Interviewer: The target is a CesT family type III secretion system chaperone from Alphaproteobacteria: MFFDDLLARFGESLGMQDLCFDERDRCEFEFERLGHLQLEKKEDHLSVALSQTYDRFNPSMASKALAQSHFNSIFRYPVRAGLSKDERLVFFVQLDQSQADLSILEQVLDELSERFRQLAA

The starting binder is an antibody Fv: VH: QVQLQQSGAELAKPGASVNLSCKASGYTSFFDLFHWVKQRPGQGLEWIGYIAPGDGYTSYNQQFKDKATLTADKSSSTAYMQLSRLTYEDSSVYYCARRKETIFPSRPSKDVWGTGTTVTVSS VL: DVLMTQIPLSLPVSLGDQASISCRSSQNLLKYNKVNFIEWYLQKPGQSPKLLIYKASNRASGVPDRFSGSGSGTDFTLKISRVEAEDLGVYYCFQSVVGPYTFGSGTKLEIK

Modelled complex:
């Protein structure tokens, strides 16, 4: 319920109506700037995962991503990093029901996007 | 209803700089991108780059990286482009266009274009 | 950079004719979830470009049904079933999947 309402509000902000989670409790987006976004309901939490491709011939980017998520980053919600076998870096955050708010989701997306920009710098 | 107002025509000498603006009349969301496009007289369209006013992120066509500087002010829904070290080849109409960055699931079918700003570089 | 090749560069027609414009990309534009990242624009003389088709085949709001887009991957086509005077101008294809984003060279639709 909380996360379904959040998804509906998020969809409306993108100009879409009746956006809902699928049978796997997921909703996926592709954005020009932000990359690939996956929202997934898991029990009482929402997983917000943003992924972008990276240059696999620059292994230091994976090390930097892990360092940023653990050592040098202070954000209201813990940011985790991961790698996919398809040459993508993933940053993700988990939100609980009290955090099911469009403004918080936008702050999370802004933070995750900034982490990719810092890797490219 | 969103409309884009672009700044007026510019006449400049070689070597100078000009500042162009593009103001949206309606709300600008985090997901709106302002694109800039160049068209020389009688020629086709060239993509310069875009700016996301929500976080200030820019993406440039490398051919314009040293020519154009994109900035934005989210609170006024205005995007800016500075063109530097002008040459006669910079004489063109410059368009701005605003659209949502969503590609999937479905992109809204609307983008909005300004009417263009003519820049003339003349000695 | 992705090269967008339009054919023909000039297309003279009589009103009421069917018109067909081809756009070929140097790279596959079909990406995540089978979305083709190609648009078609019309620019009338003295005006800014106007979106006609997005995602290869979807008509933008307010675009008449005489316009249709098709194709996938590298080969795309815009068709106009019955050309009207308001359809005259320059047509551009545009890709926005691989930076830098690129336009085709344009196809001028004009009266014979």

Where do they meet?

Designer: The site spans target strand residues E28 to E30, the loop from F31 to L34, and neighbours including F10, L14, M16, L109 and R117. Target residues have no prefix, while H: and L: mark the antibody's heavy and light chains, each numbered sequentially. All structures and effects here come from computation, not experiment.

Interviewer: What does H:Y50I/L:Y32K do?

Designer: H:Y50 in CDR-H2 rests against R33, and L:Y32 in CDR-L1 against E30. The pair is predicted to diminish binding. The isoleucine finds no steady partner and the lysine lies against T53. Losing either aromatic contact could be responsible, and the starting design remains the current lead.

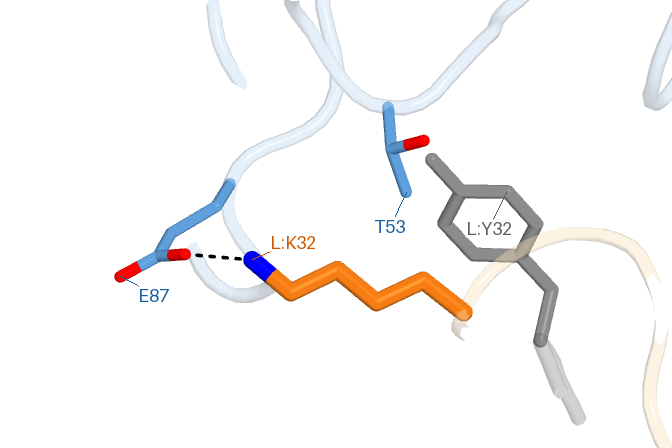
L:Y32K near T53 and E87, with the old binder overlaid on the new pose, the old side chain gray, the new orange and target residues blue. The close-ups each come from a single predicted structure, whose polar contacts are dashed; only those that persist from model to model count as bonds in the text.

Interviewer: And H:K100Y/H:E101V, in CDR-H3?

Designer: H:K100 only grazes the target, but H:E101 forms a salt bridge with R33 and hydrogen bonds to the backbone from E32 to L34. Predicted binding diminishes sharply, and no reliable pose emerges. Valine cannot replace a carboxylate's polar bonds, a plausible cause, though the tyrosine may contribute.

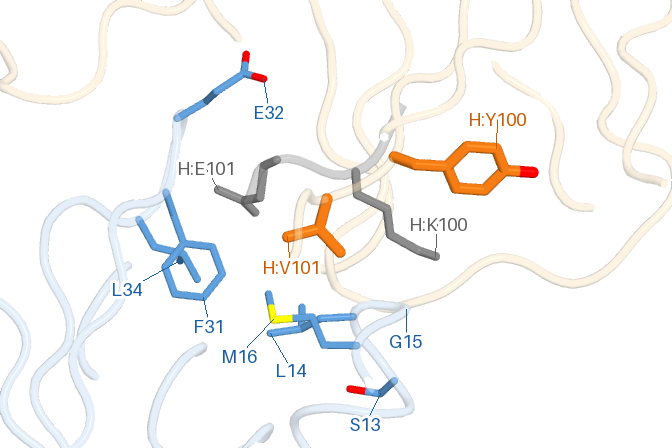
H:K100Y/H:E101V placed on the earlier pose, near L14, F31, E32 and L34.

Interviewer: How about H:Y50I/L:L30V?

Designer: H:Y50 leans on R33, while L:L30 has no stable target contact. This mutant is predicted to boost binding and becomes the current lead. H:I50 just brushes E32 and L:V30 stays out of contact, but H:F31 now reaches E106 and H:D55 sits against R33. The benefit may be indirect, and neither mutation can take sole credit.

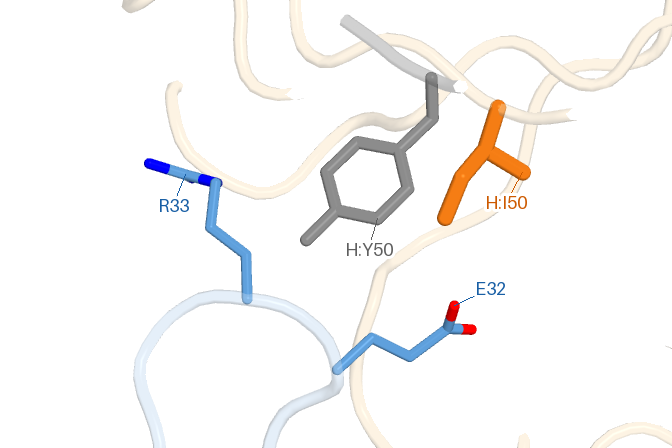
H:Y50I beside E32 and R33.

Interviewer: What happens with H:Y27N/H:Y57R?

Designer: H:Y27 in CDR-H1 has no steady partner on the target, and H:Y57 in CDR-H2 lies against R33. Binding is predicted to diminish greatly, with no dependable pose. Arginine might be repelled by R33 and R117, or the asparagine might unsettle CDR-H1.

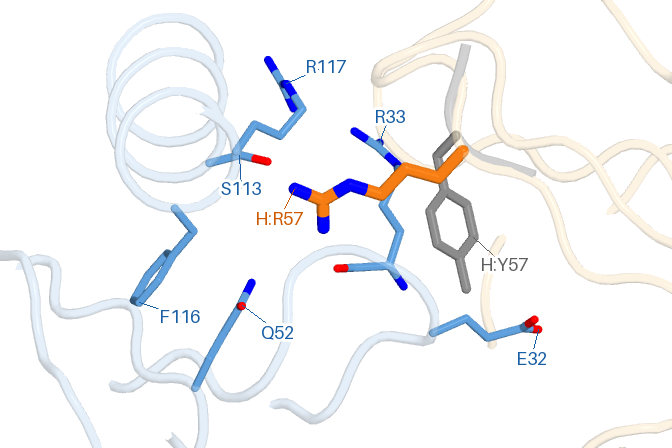
H:Y57R placed on the earlier pose, near E32, R33 and R117.

Interviewer: And H:Y57K/H:S109T?

Designer: That replaces the same tyrosine on R33, plus a CDR-H3 serine that skims G15. The pair strongly diminishes predicted binding. H:K57 sits close to the positive R117, H:T109 has no steady contact, and H:F30 loses its backbone hydrogen bond to R33. Charge repulsion would fit both the lysine and the arginine, though neither appears alone.

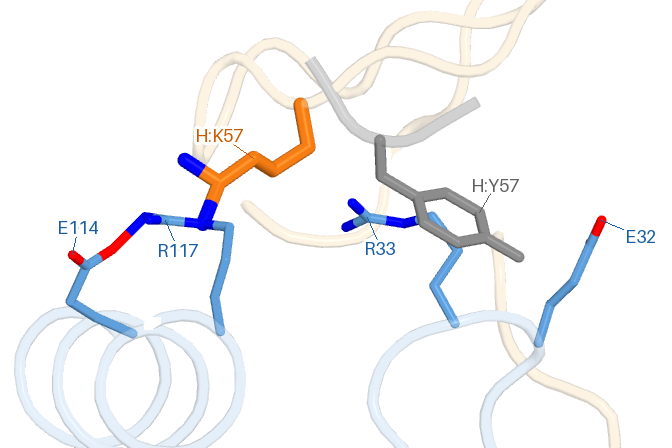
H:Y57K with E32, R33, E114 and R117.

Interviewer: What about H:P105I?

Designer: This CDR-H3 proline nestles against M16 and F29. Isoleucine is predicted to diminish binding severely, leaving no trustworthy pose. Being hydrophobic seems insufficient here. Proline's ring restricts the backbone and probably holds the loop in a shape that fits.

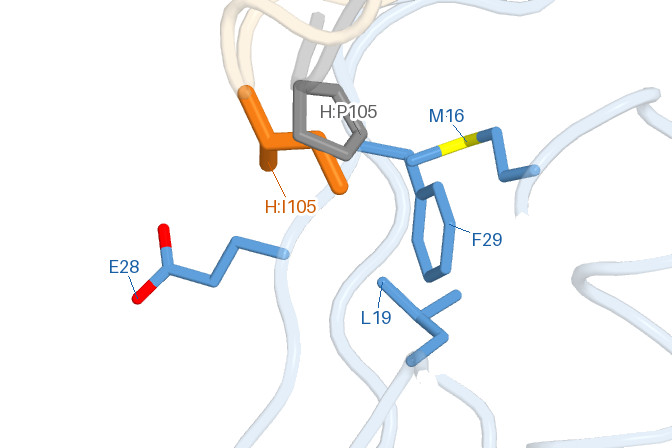
H:P105I among M16, L19, E28 and F29.

Interviewer: How does H:D55S/L:Y32L fare?

Designer: H:D55 in CDR-H2 makes salt bridges to R33 and R117, and L:Y32 touches E30. The prediction is diminished binding. The neutral serine loses those bridges, the leucine meets target H36 instead of E30, and H:F30 lets go of R33 and L34. Lost charge pairing is a likely cost, but the tyrosine could matter too.

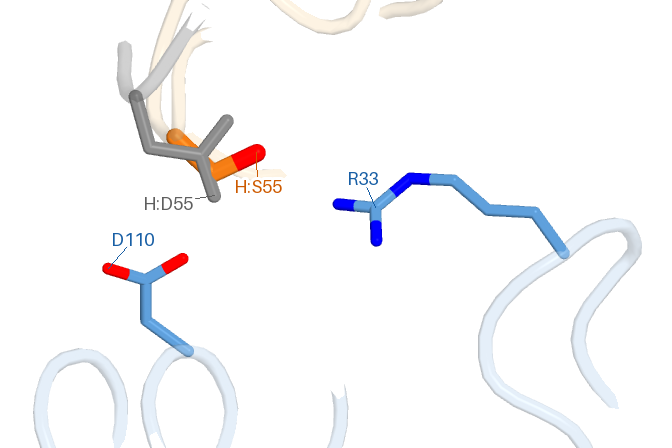
H:D55S near R33 and D110, with the old binder overlaid on the new pose.

Interviewer: And H:F31W?

Designer: H:F31 in CDR-H1 sits in a hydrophobic pocket lined by the target's F10, L14, F31, L34 and L109. Tryptophan is predicted to diminish binding greatly. There is no reliable pose to inspect, but the larger ring may simply not fit.

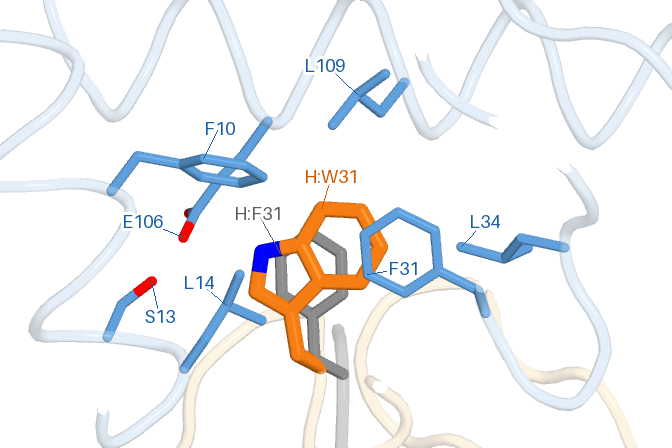
H:F31W with target F10, L14, F31, L34 and L109.

Interviewer: What does H:A52S do?

Designer: This CDR-H2 alanine rests on R33. Serine is predicted to boost binding, so it joins the current lead. It makes only glancing contact with R33, and the contacts do not explain the gain.

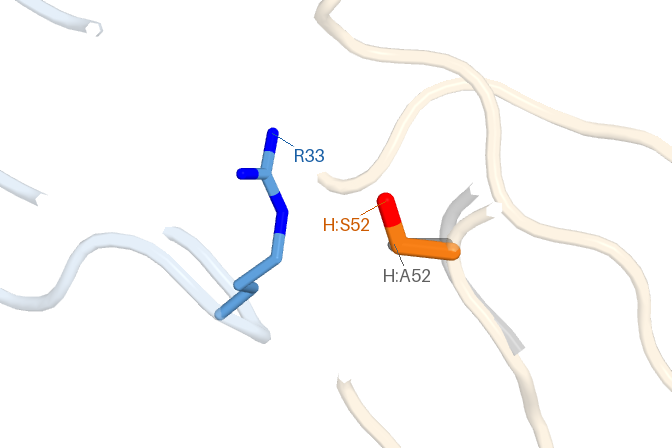
H:A52S beside R33.

Interviewer: How about H:F31Y/H:D55Q?

Designer: H:F31 occupies the pocket, and H:D55 pairs with R33 and R117. Together the mutations are predicted to diminish binding substantially. The pose shifts, with the tyrosine still in the pocket but off E106, and the glutamine offering a hydrogen bond to R33 in place of the salt bridges. H:F30 again loses R33 and L34. An extra hydroxyl in a tight, oily space and the missing charge are both plausible costs.

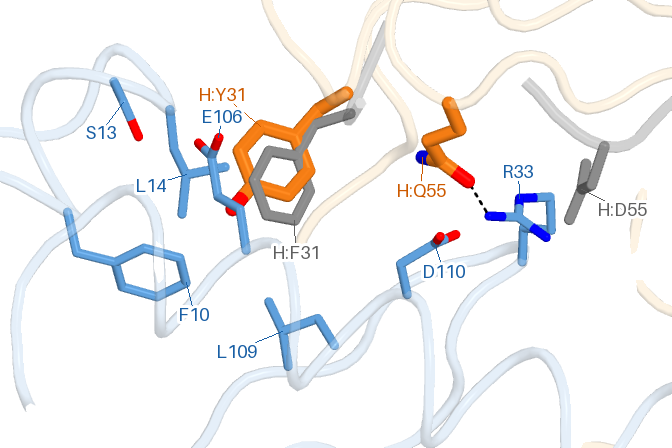
H:F31Y/H:D55Q with F10, L14, R33, L109 and D110.

Interviewer: And H:T102L/L:G99K?

Designer: In the current lead, H:T102 in CDR-H3 touches M16, while L:G99 in CDR-L3 has no steady contact. Predicted binding gets a boost, and both mutations carry forward. The leucine spreads across target L14, M16, F29 and F31, and the lysine forms a salt bridge with E32. Fuller hydrophobic coverage and an added charge pair could each help, although their shares are unknown.

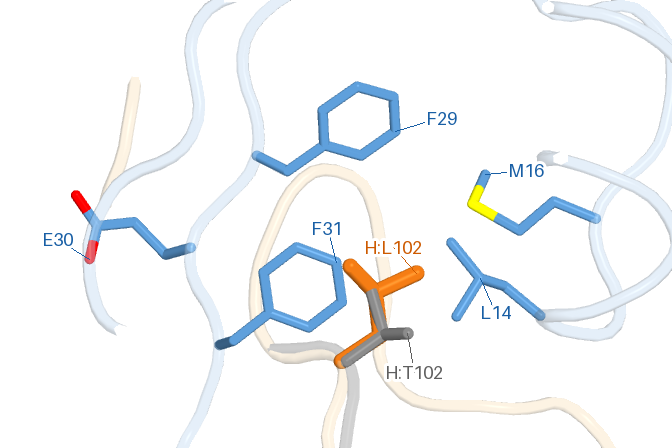
H:T102L among target L14, M16, F29 and F31.

Interviewer: What happens with H:R107L?

Designer: H:R107 in CDR-H3 also has a salt bridge to E32. Leucine is predicted to diminish binding. It settles against L14, G15 and M16, while H:K100 loses L14 and H:F104 loses E28. The new packing apparently fails to repay the lost bridge and contacts.

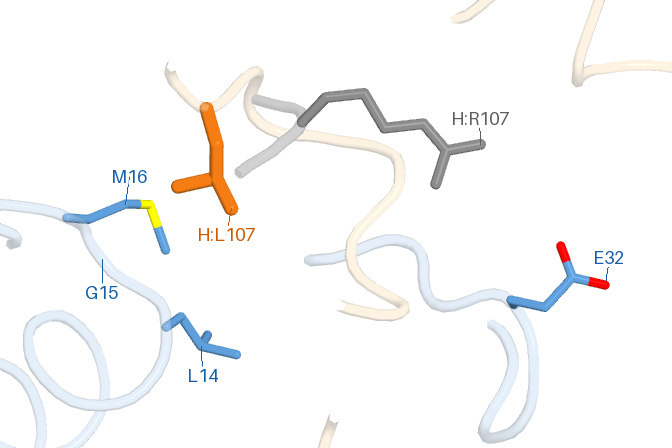
H:R107L with L14, G15, M16 and E32.

Interviewer: And H:E101H?

Designer: The glutamate holds R33 and the backbone of the surrounding target loop. This single change is predicted to diminish binding drastically, with no convincing pose. Histidine is polar but bulkier and lacks the negative charge, which suggests that the loop needs the carboxylate. The earlier valine mutant agrees.

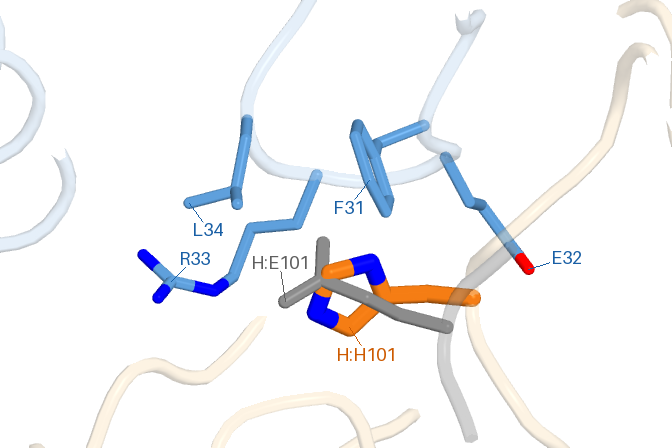
H:E101H beside target F31, E32, R33 and L34.

Interviewer: What about H:F31L/H:I50Y?

Designer: H:F31 fills the pocket, and H:I50 now lies against E32. Predicted binding is essentially unchanged, so the current lead stays. The leucine keeps only L34, while the restored tyrosine hydrogen bonds to E32, and H:S109 to the backbone of G15. Gains may offset losses, or the pocket may tolerate a smaller residue more readily than a larger one.

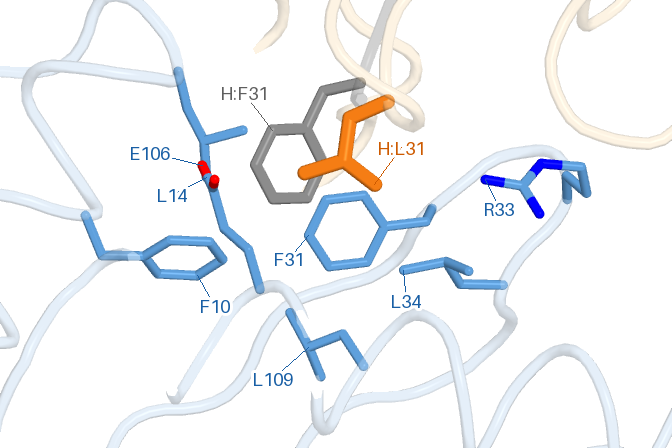
H:F31L with target F10, L14, F31, L34 and L109.

Interviewer: How does H:F30V/H:Y57I fare?

Designer: H:F30 in CDR-H1 covers L34, L109 and D110, and its backbone bonds to R33. H:Y57 lies along E32 and R33, hydrogen bonding to the E32 backbone. Binding is predicted to diminish markedly. The valine hardly reaches the target, and the isoleucine contacts R117 instead. Short, branched side chains probably cannot span these surfaces as the rings do.

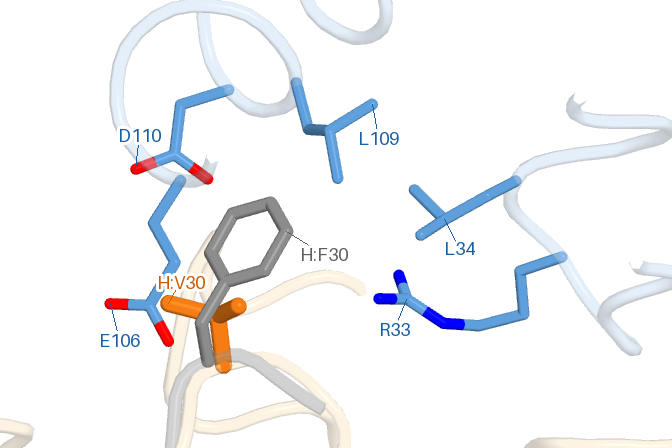
H:F30V near R33, L34, L109 and D110.

Interviewer: And H:K100V/H:F104G?

Designer: H:K100 now rests on S13 and L14. H:F104 lies over E28 and E30 and pairs backbone to backbone with E30. This mutant greatly diminishes predicted binding. Glycine keeps the backbone bond but loses the side-chain packing, and valine only skims L14. Backbone pairing alone seems insufficient, though either mutation could drive the loss.

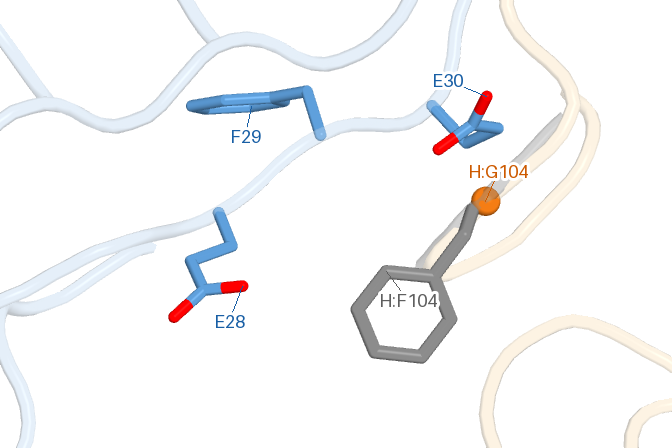
H:F104G beside E28, F29 and E30.

Interviewer: What does H:F30Q/H:E101I do?

Designer: It replaces the ring on L34, L109 and D110, and the glutamate that grips the R33 loop. A steep drop in binding is predicted, and no reliable pose results. Isoleucine lacks the carboxylate, as valine and histidine do, and polar glutamine may suit the leucine surface poorly.

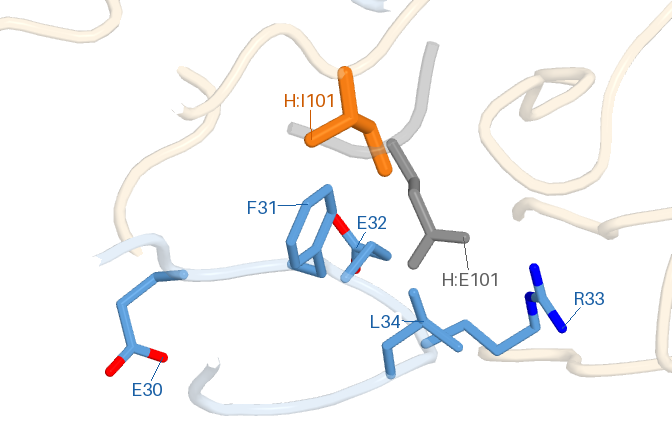
H:E101I placed on the earlier pose, near target F31, E32, R33 and L34.

Interviewer: Which design comes out best overall?

Designer: The one carrying H:Y50I/H:A52S/H:T102L/L:L30V/L:G99K. These mutations are predicted to boost binding greatly over the start, and the interface is modelled with confidence. Its sequence is: VH: QVQLQQSGAELAKPGASVNLSCKASGYTSFFDLFHWVKQRPGQGLEWIGIISPGDGYTSYNQQFKDKATLTADKSSSTAYMQLSRLTYEDSSVYYCARRKELIFPSRPSKDVWGTGTTVTVSS VL: DVLMTQIPLSLPVSLGDQASISCRSSQNLVKYNKVNFIEWYLQKPGQSPKLLIYKASNRASGVPDRFSGSGSGTDFTLKISRVEAEDLGVYYCFQSVVKPYTFGSGTKLEIK

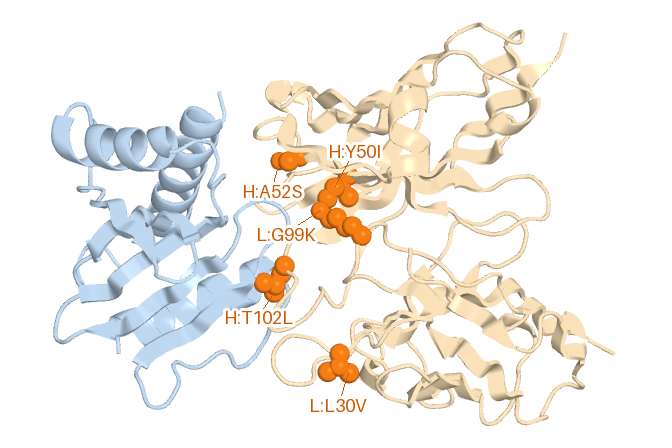
The whole final complex, with the target pale blue, the binder pale orange and side chains that differ from the start as orange spheres.

Interviewer: So what does this target want from a binder?

Designer: The predictions favor matching charges locally. That means a glutamate at H:101 for R33 and its loop backbone, an aspartate at H:55 for R33 and R117, and the positive H:R107 and L:K99 for E32.

They also favor well-sized hydrophobic groups: H:F31 in the pocket, H:F30 on L34 and L109, and H:L102 across L14, M16 and F29. H:I103 and H:F104 pair with the backbone of E30, with proline following at H:105. Aromatic rings at H:57, H:104 and L:32 cover the stretch from E28 to R33. H:I50, H:S52 and L:V30 belong to the favored design for less clear reasons.

Single mutations argue against tryptophan at H:31 and against giving up H:E101, H:P105 or H:R107. With less certainty, the paired mutants disfavor a positive charge at H:57, a neutral residue at H:55, and removing the rings at H:30, H:57, H:104 or L:32.